Changing a minibinder against a Microbacteriaceae gluconokinase

The starting design was a 64-residue minibinder that laid two helices against a helix of its target, a gluconokinase from Microbacteriaceae, and slotted its C-terminal strand between the target's strands. All structures and outcomes described here came from model predictions, and none was measured in an experiment.

Target sequence: MGVSGSGKSTIARMLAIELHVPFVEADDLHPTENKDRMRQGLPLDDEHRRPWLRTVAEHLQVAAIEQGTAVAACSALKRAHRDVLREVIPSVFFVYLAGRQDEIAERISDRKHEFMPASLLGSQFDALEAPGDDEEHLKVSISPAPAQIVFEIVAHLSSRFGRTPHGALSDSDHAGLRRTV

Starting binder sequence: MHIDLEEFSREFRKEYGKEFLKEFERRKKEGEDYDFNNVLKNLIKEKAGLELSDEDLPFRYIIV

Predicted structure:
Amino acid sequence: MGVSGSGKSTIARMLAIELHVPFVEADDLHPTENKDRMRQGLPLDDEHRRPWLRTVAEHLQVAAIEQGTAVAACSALKRAHRDVLREVIPSVFFVYLAGRQDEIAERISDRKHEFMPASLLGSQFDALEAPGDDEEHLKVSISPAPAQIVFEIVAHLSSRFGRTPHGALSDSDHAGLRRTV
Amino acid sequence: MHIDLEEFSREFRKEYGKEFLKEFERRKKEGEDYDFNNVLKNLIKEKAGLELSDEDLPFRYIIV
């Protein structure tokens, strides 16, 4: 999650490749009504976003069947948007790609400007509500190269699961999830 | 006894994953209750006799 131009799709695709799991692009899942409104320059409210965000979560569930895991790119800027996703997938883990507005603006000026004028970036930062301490997330700086960002994410995911009884179960008869008496 | 939920989930998905997806998509198309976790838990109970909670389902969903 993060503002447009933070590298969400790039990092999410690379992460999915590294984990050998499917990738879902949330922007591809907007219903026709939402696409038409965005084309007309009309804002999307929570009534427009709720069905879309539910569809994103359902696609993640279906995508995860074979490998047990799936990765999506989604802006999910507001807590209310993340709460809609949690209604369907309560265990969802957010990776927050964090960067300053001037840092992201500089990166956009060095690349294509196809869908991110400066005024639009400002409005995305105004809408951004960083994940709270009560939300399952990892905050990652966008300053490193994409491969280093993906390595940090993978290392964190491995450490989080490696500290669970499951990791210990794979190495021994340790009692984590293995045993109740 | 204790069950390794990750190993169980992997083996179950390998054996029944296609059957599950067919049932899930059928329910969605026909307007039936198609909550992913409920359909999956019902299939696990039918095939393996296990009654799992949502927290027992070891799926990981990552949003970047």

The binder's strand, R60 to V64, made backbone hydrogen bonds with target residues including A70, A72, F93 and V95, and tucked its nonpolar side chains into the surrounding hydrophobic surface. The binder's R13, F20, L21, F24 and F36 gathered around the target's Q61, V62 and I65, while its K28 formed a salt bridge with the target's E58. Each design below was compared with the parent sequence, meaning the best one found up to that point.

The first design, E6K/F20Y, ranked worse than the starting sequence. Both changes lay in the binder's first helix. E6 had no steady contact, whereas the lysine reached the target's acidic D171 and D173, and Y20 rested on the target's I65 as F20 had. The binder's R13 and R60 also gained polar contacts with the target's D171 and S170. A hydroxyl may have been unwelcome beside nonpolar I65, but neither change was tested alone, and both were dropped.

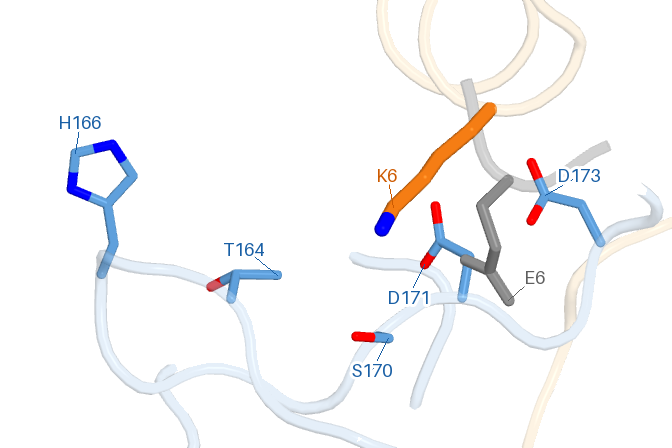
E6K is shown near the target's S170, D171 and D173, with the old side chain gray, the new one orange and target residues blue. These views use one predicted model apiece and draw its polar contacts as dashes; a bond that most other predictions lack is treated as absent in the text.

With S9V, predicted binding was stronger. Neither serine nor valine at this first-helix position touched the target steadily, so contacts did not explain the gain. The more hydrophobic side chain may have improved packing within the binder. S9V entered the parent sequence.

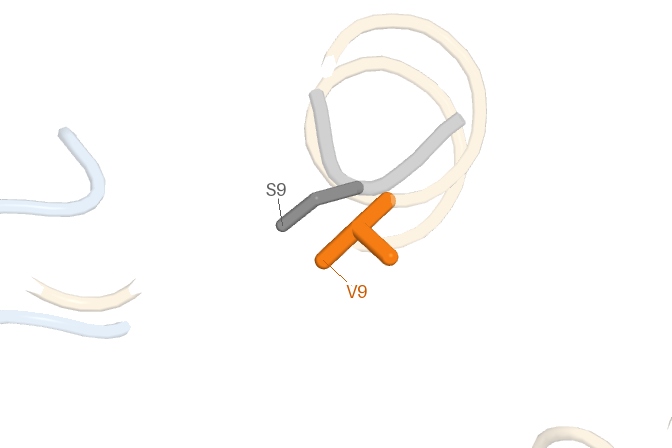
S9V is shown, with no target residue close enough to draw.

R13K, further along that helix, made a far poorer predicted binder. Arginine had lain against the target's I65 and hydrogen-bonded to its backbone. Lysine did both and also touched the target's E66, so no lost contact accounted for the drop. Perhaps arginine's flat guanidinium group, with its several hydrogen-bond donors, suited the end of the target helix better than a single amine. R13 stayed.

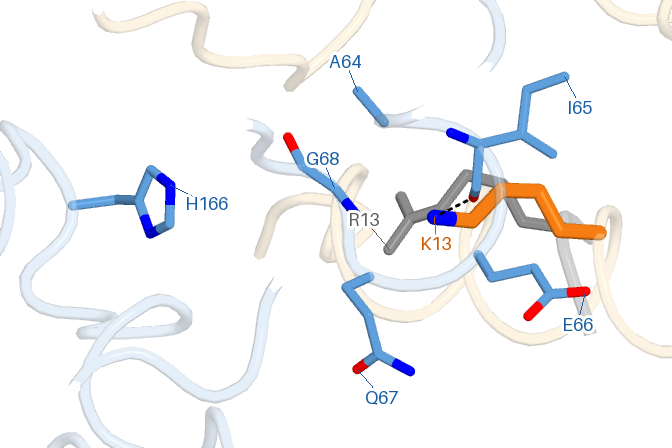
R13K is shown with the target's I65, E66 and neighboring residues.

F36V, in the binder's second helix, also ranked far worse. Valine still met the target's Q61, but the binder's Y34 lost a hydrogen bond to the target's E58 and its F59 came off I65, while its R13 picked up E66. The large ring probably supported the surrounding interface in a way that a short, branched side chain could not. Phenylalanine was retained.

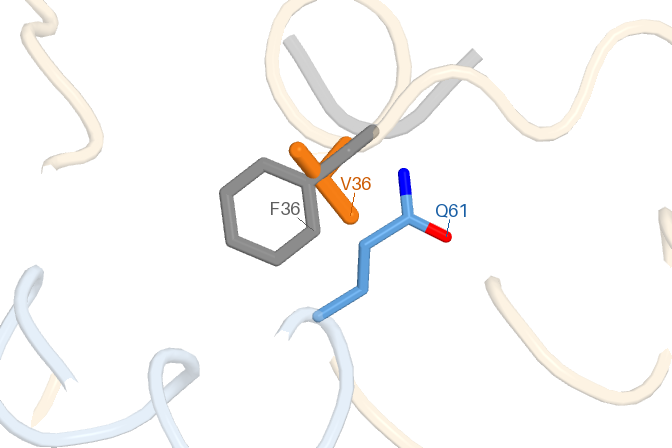
F36V is shown beside the target's Q61, with the old binder laid onto the new pose.

Predicted binding was much weaker with I62T. In the binder's strand, I62 had made backbone hydrogen bonds with the target's A70 and A72 and nestled against V71 and L157. With threonine, the complex could not be placed reliably, leaving no new contacts to interpret. Threonine generally suits strands, so the likelier problem was a polar hydroxyl held close to the backbone in a greasy site. The change was discarded.

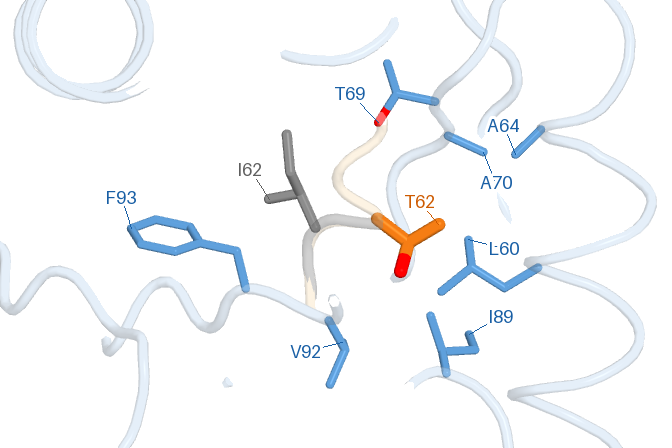
I62T is shown with target residues including T69, A70, V92 and F93.

The pair S53K/P58F was expected to help. Both changes fell in the loop leading to the binder's strand. Position 53 had no steady contact before or after, and phenylalanine only grazed the target's G68, as proline had. Elsewhere, the binder's L21 gained contact with the target's V62. Replacing proline may have let the loop settle differently, but the benefit could not be assigned to either change. Both were carried forward.

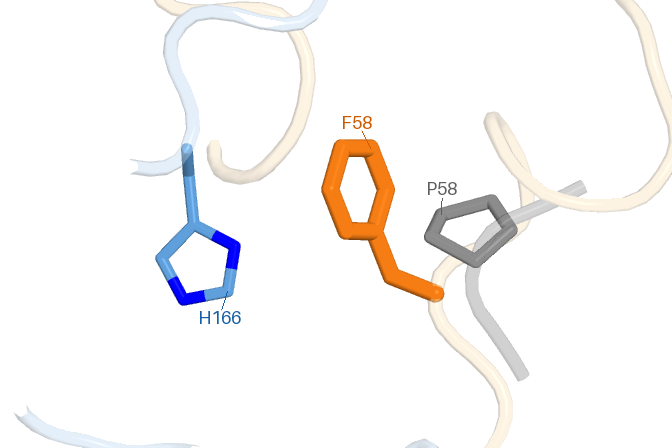
P58F is shown near the target's H166.

N37H/I62V ranked worse than this updated parent sequence. In the second helix, N37 had brushed the target's Q61, and histidine made no steady contact. In the strand, valine preserved the backbone hydrogen bonds and the contact with the target's L157 but no longer reached V71. The binder's F36 gained contact with the target's I65. Either small loss might have mattered, and the pair was set aside.

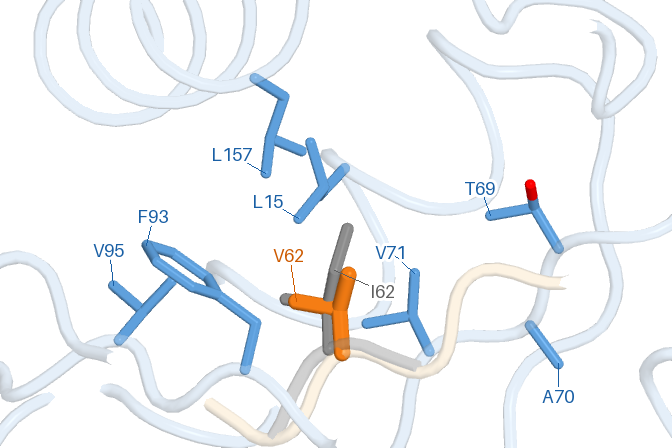
I62V is shown among target residues including V71, F93 and L157.

Y34Q left predicted binding about the same. The tyrosine, in the loop between the binder's helices, had only skimmed the target's E58 in this parent sequence, and glutamine had no steady partner. A new salt bridge between the binder's D4 and the target's R178 brought no evident net gain. The ring seemed dispensable here, though the parent sequence kept it.

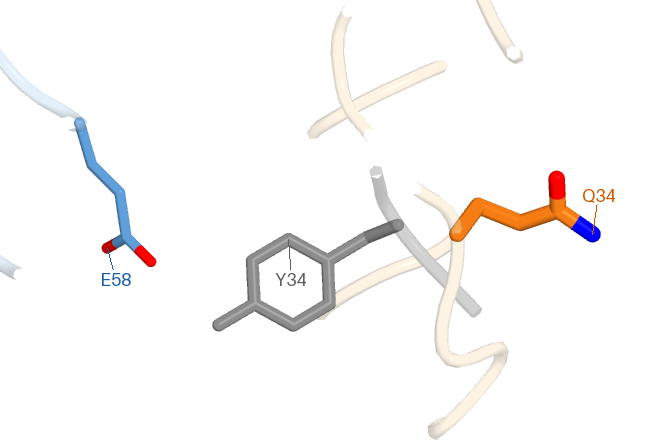
Y34Q is shown beside the target's E58.

F24W gave a better predicted binder. From the first helix, phenylalanine had contacted the target's V62, and the larger tryptophan covered both V62 and E58, one helical turn apart. The binder's F36 also gained contact with the target's I65 as its F59 lost it. The indole probably helped by covering more of the target helix, including the nonpolar stem of the glutamate. W24 joined the parent sequence.

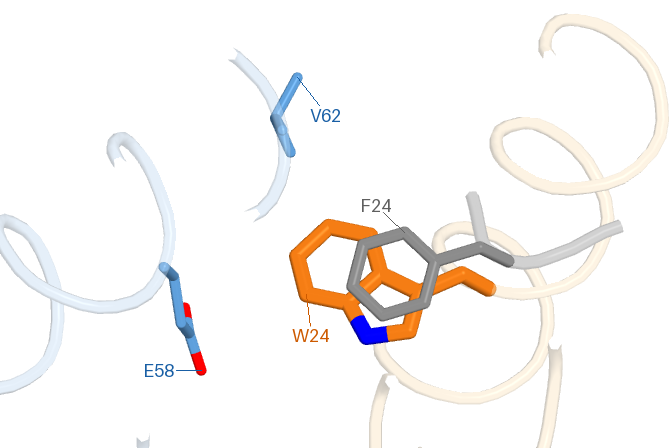
F24W is shown against the target's E58 and V62.

For L21N, one turn earlier in the binder's helix, predicted binding was far weaker. Leucine had sat against the target's V62 and I65, whereas asparagine scarcely reached either. The binder's L40 and F59 gained contact with I65, evidently without making up the difference. An amide needs hydrogen-bond partners, which these two aliphatic side chains could not offer, and that likely explained the loss. Leucine remained.

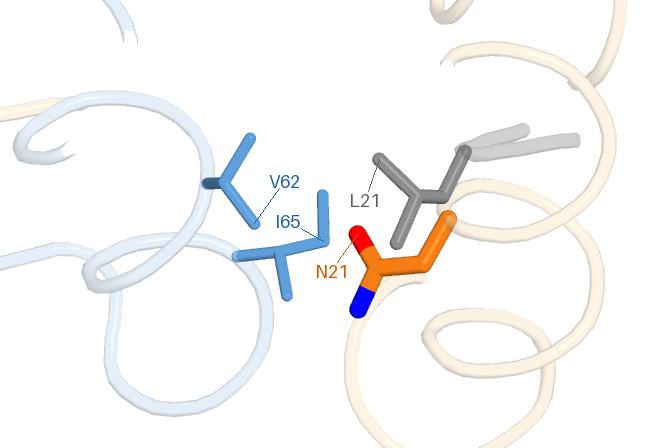
L21N is shown with the target's V62 and I65.

H2F, near the binder's N-terminus, ranked about level with the parent sequence. H2 had hydrogen-bonded to the backbone of the target's R179 in the starting design, but by now it had no steady contact. Phenylalanine found none either, and it was not adopted.

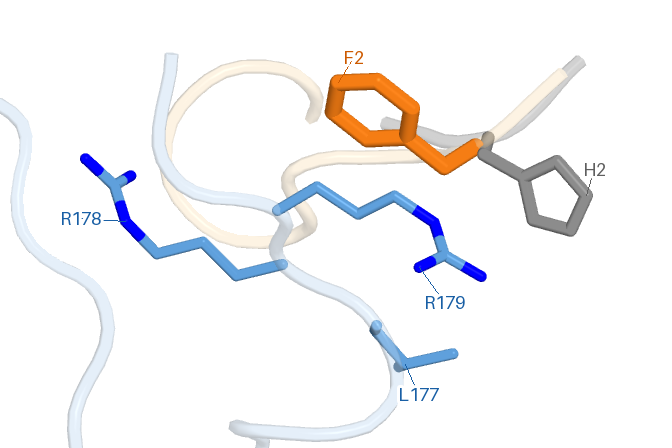
H2F is shown near the target's L177, R178 and R179.

Returning to the strand, I62Y made little difference to predicted binding. Tyrosine kept isoleucine's backbone hydrogen bonds and its contacts with the target's V71 and L157, and added L19, T69, F93 and F161. The site thus had room for a ring, but touching more residues brought no advantage. Unlike threonine, tyrosine carries its hydroxyl beyond a broad nonpolar surface, which may be why it was tolerated. The parent sequence kept I62.

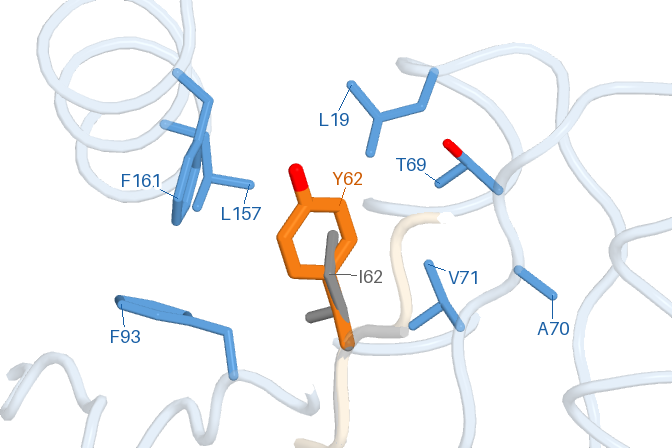
I62Y is shown among the target's L19, T69, V71, F93, L157 and F161.

On its own, I62V ranked about the same as the parent sequence and was not taken up. Valine again held the backbone pairing and the target's L157 while giving up V71. This pointed toward N37H, or the combination, as the source of the earlier setback, although the parent sequence had since acquired W24. Valine is nearly the same shape as threonine, which supported the inference that polarity had been the trouble with I62T.

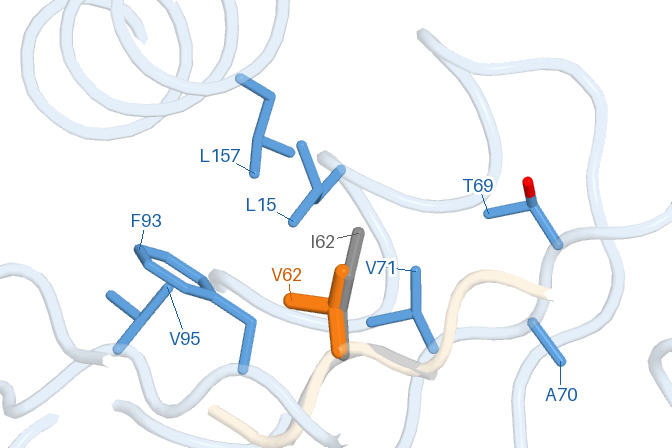
I62V is shown with target residues including L15, V71 and L157.

M1Q was expected neither to help nor to hurt. The binder's first residue had made only glancing contact with the target's last, V181, and glutamine made no lasting contact. Chain ends are often mobile, so probably little was at stake. Methionine stayed.

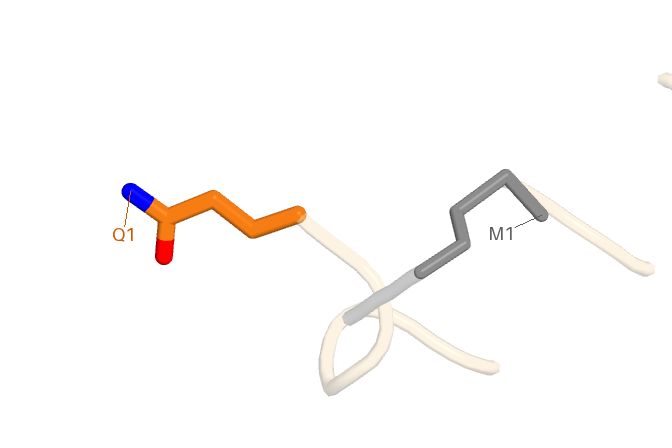
M1Q is shown with the old binder laid onto the new pose and no target residue near enough to draw.

Predicted binding was also essentially unchanged by D4E. This lengthened an acidic side chain in the binder's N-terminal loop without altering its charge, and neither version engaged the target steadily. The parent sequence was left as it was.

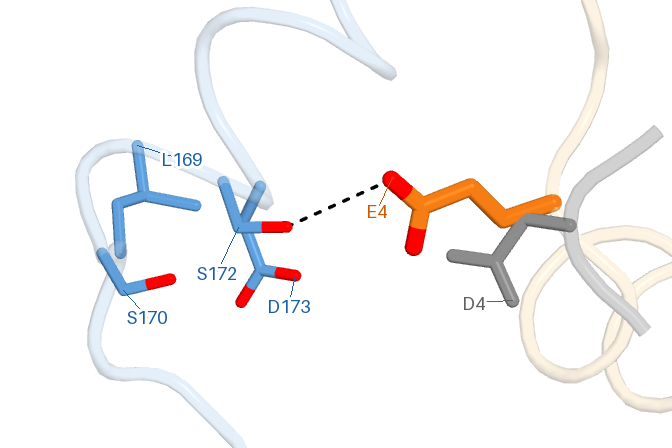
D4E is shown near the target's L169, S170, S172 and D173.

L50D produced a much poorer predicted binder. Leucine, in the loop after the binder's second helix, had leaned on the target's R179. Aspartate might have paired with that arginine, but it made no steady contact at all. Leucine probably suited the arginine's nonpolar stem, and it may also have supported the binder's own fold. The change was rejected.

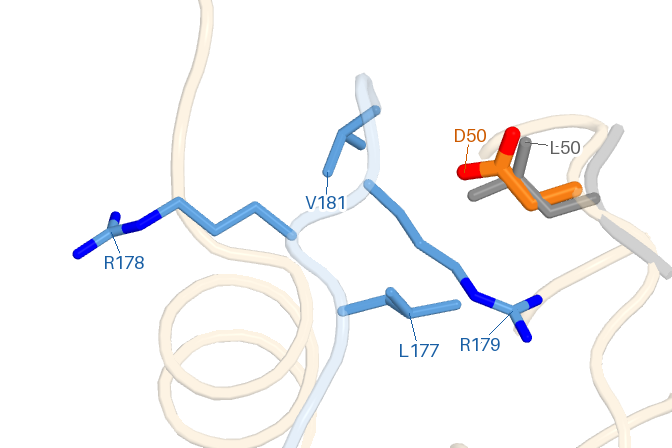
L50D is shown near the target's L177, R178, R179 and V181.

The best design overall carried S9V/F24W/S53K/P58F. It ranked far better than the starting design, and its interface was predicted with confidence.

Final binder sequence: MHIDLEEFVREFRKEYGKEFLKEWERRKKEGEDYDFNNVLKNLIKEKAGLELKDEDLFFRYIIV

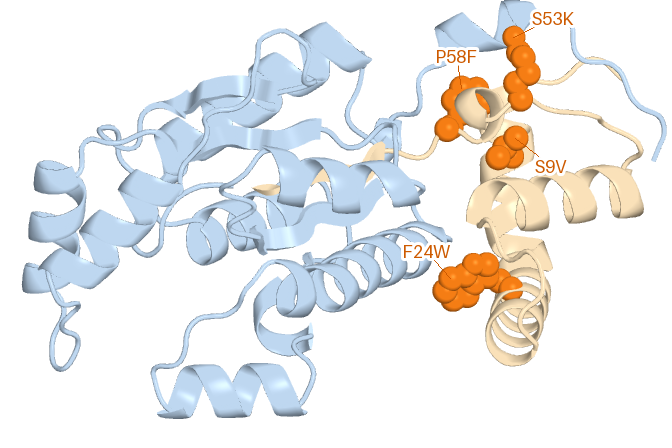
The final complex is shown with the target pale blue, the binder pale orange and the side chains that differ from the start as orange spheres.

Against this target, the predictions favored a binder strand at positions 60 to 64 that paired with the target's backbone and filled the hydrophobic surface around it. Binder position 62 accepted isoleucine, valine or tyrosine. The binder's Y61, I63 and V64 packed extensively but were never varied, nor was the K28 salt bridge. Over the target's helix from E58 to I65, the predictions favored arginine at binder position 13, leucine at 21, and large aromatics at 24 and 36, with tryptophan preferred at 24. They also favored leucine at 50, beside the target's R179, and valine at 9, away from the interface. They disfavored small polar or charged replacements at 21, 50 and 62, shrinking F36 to valine, and exchanging R13 for lysine, while the changes tried at binder positions 1, 2, 4 and 34 mattered little.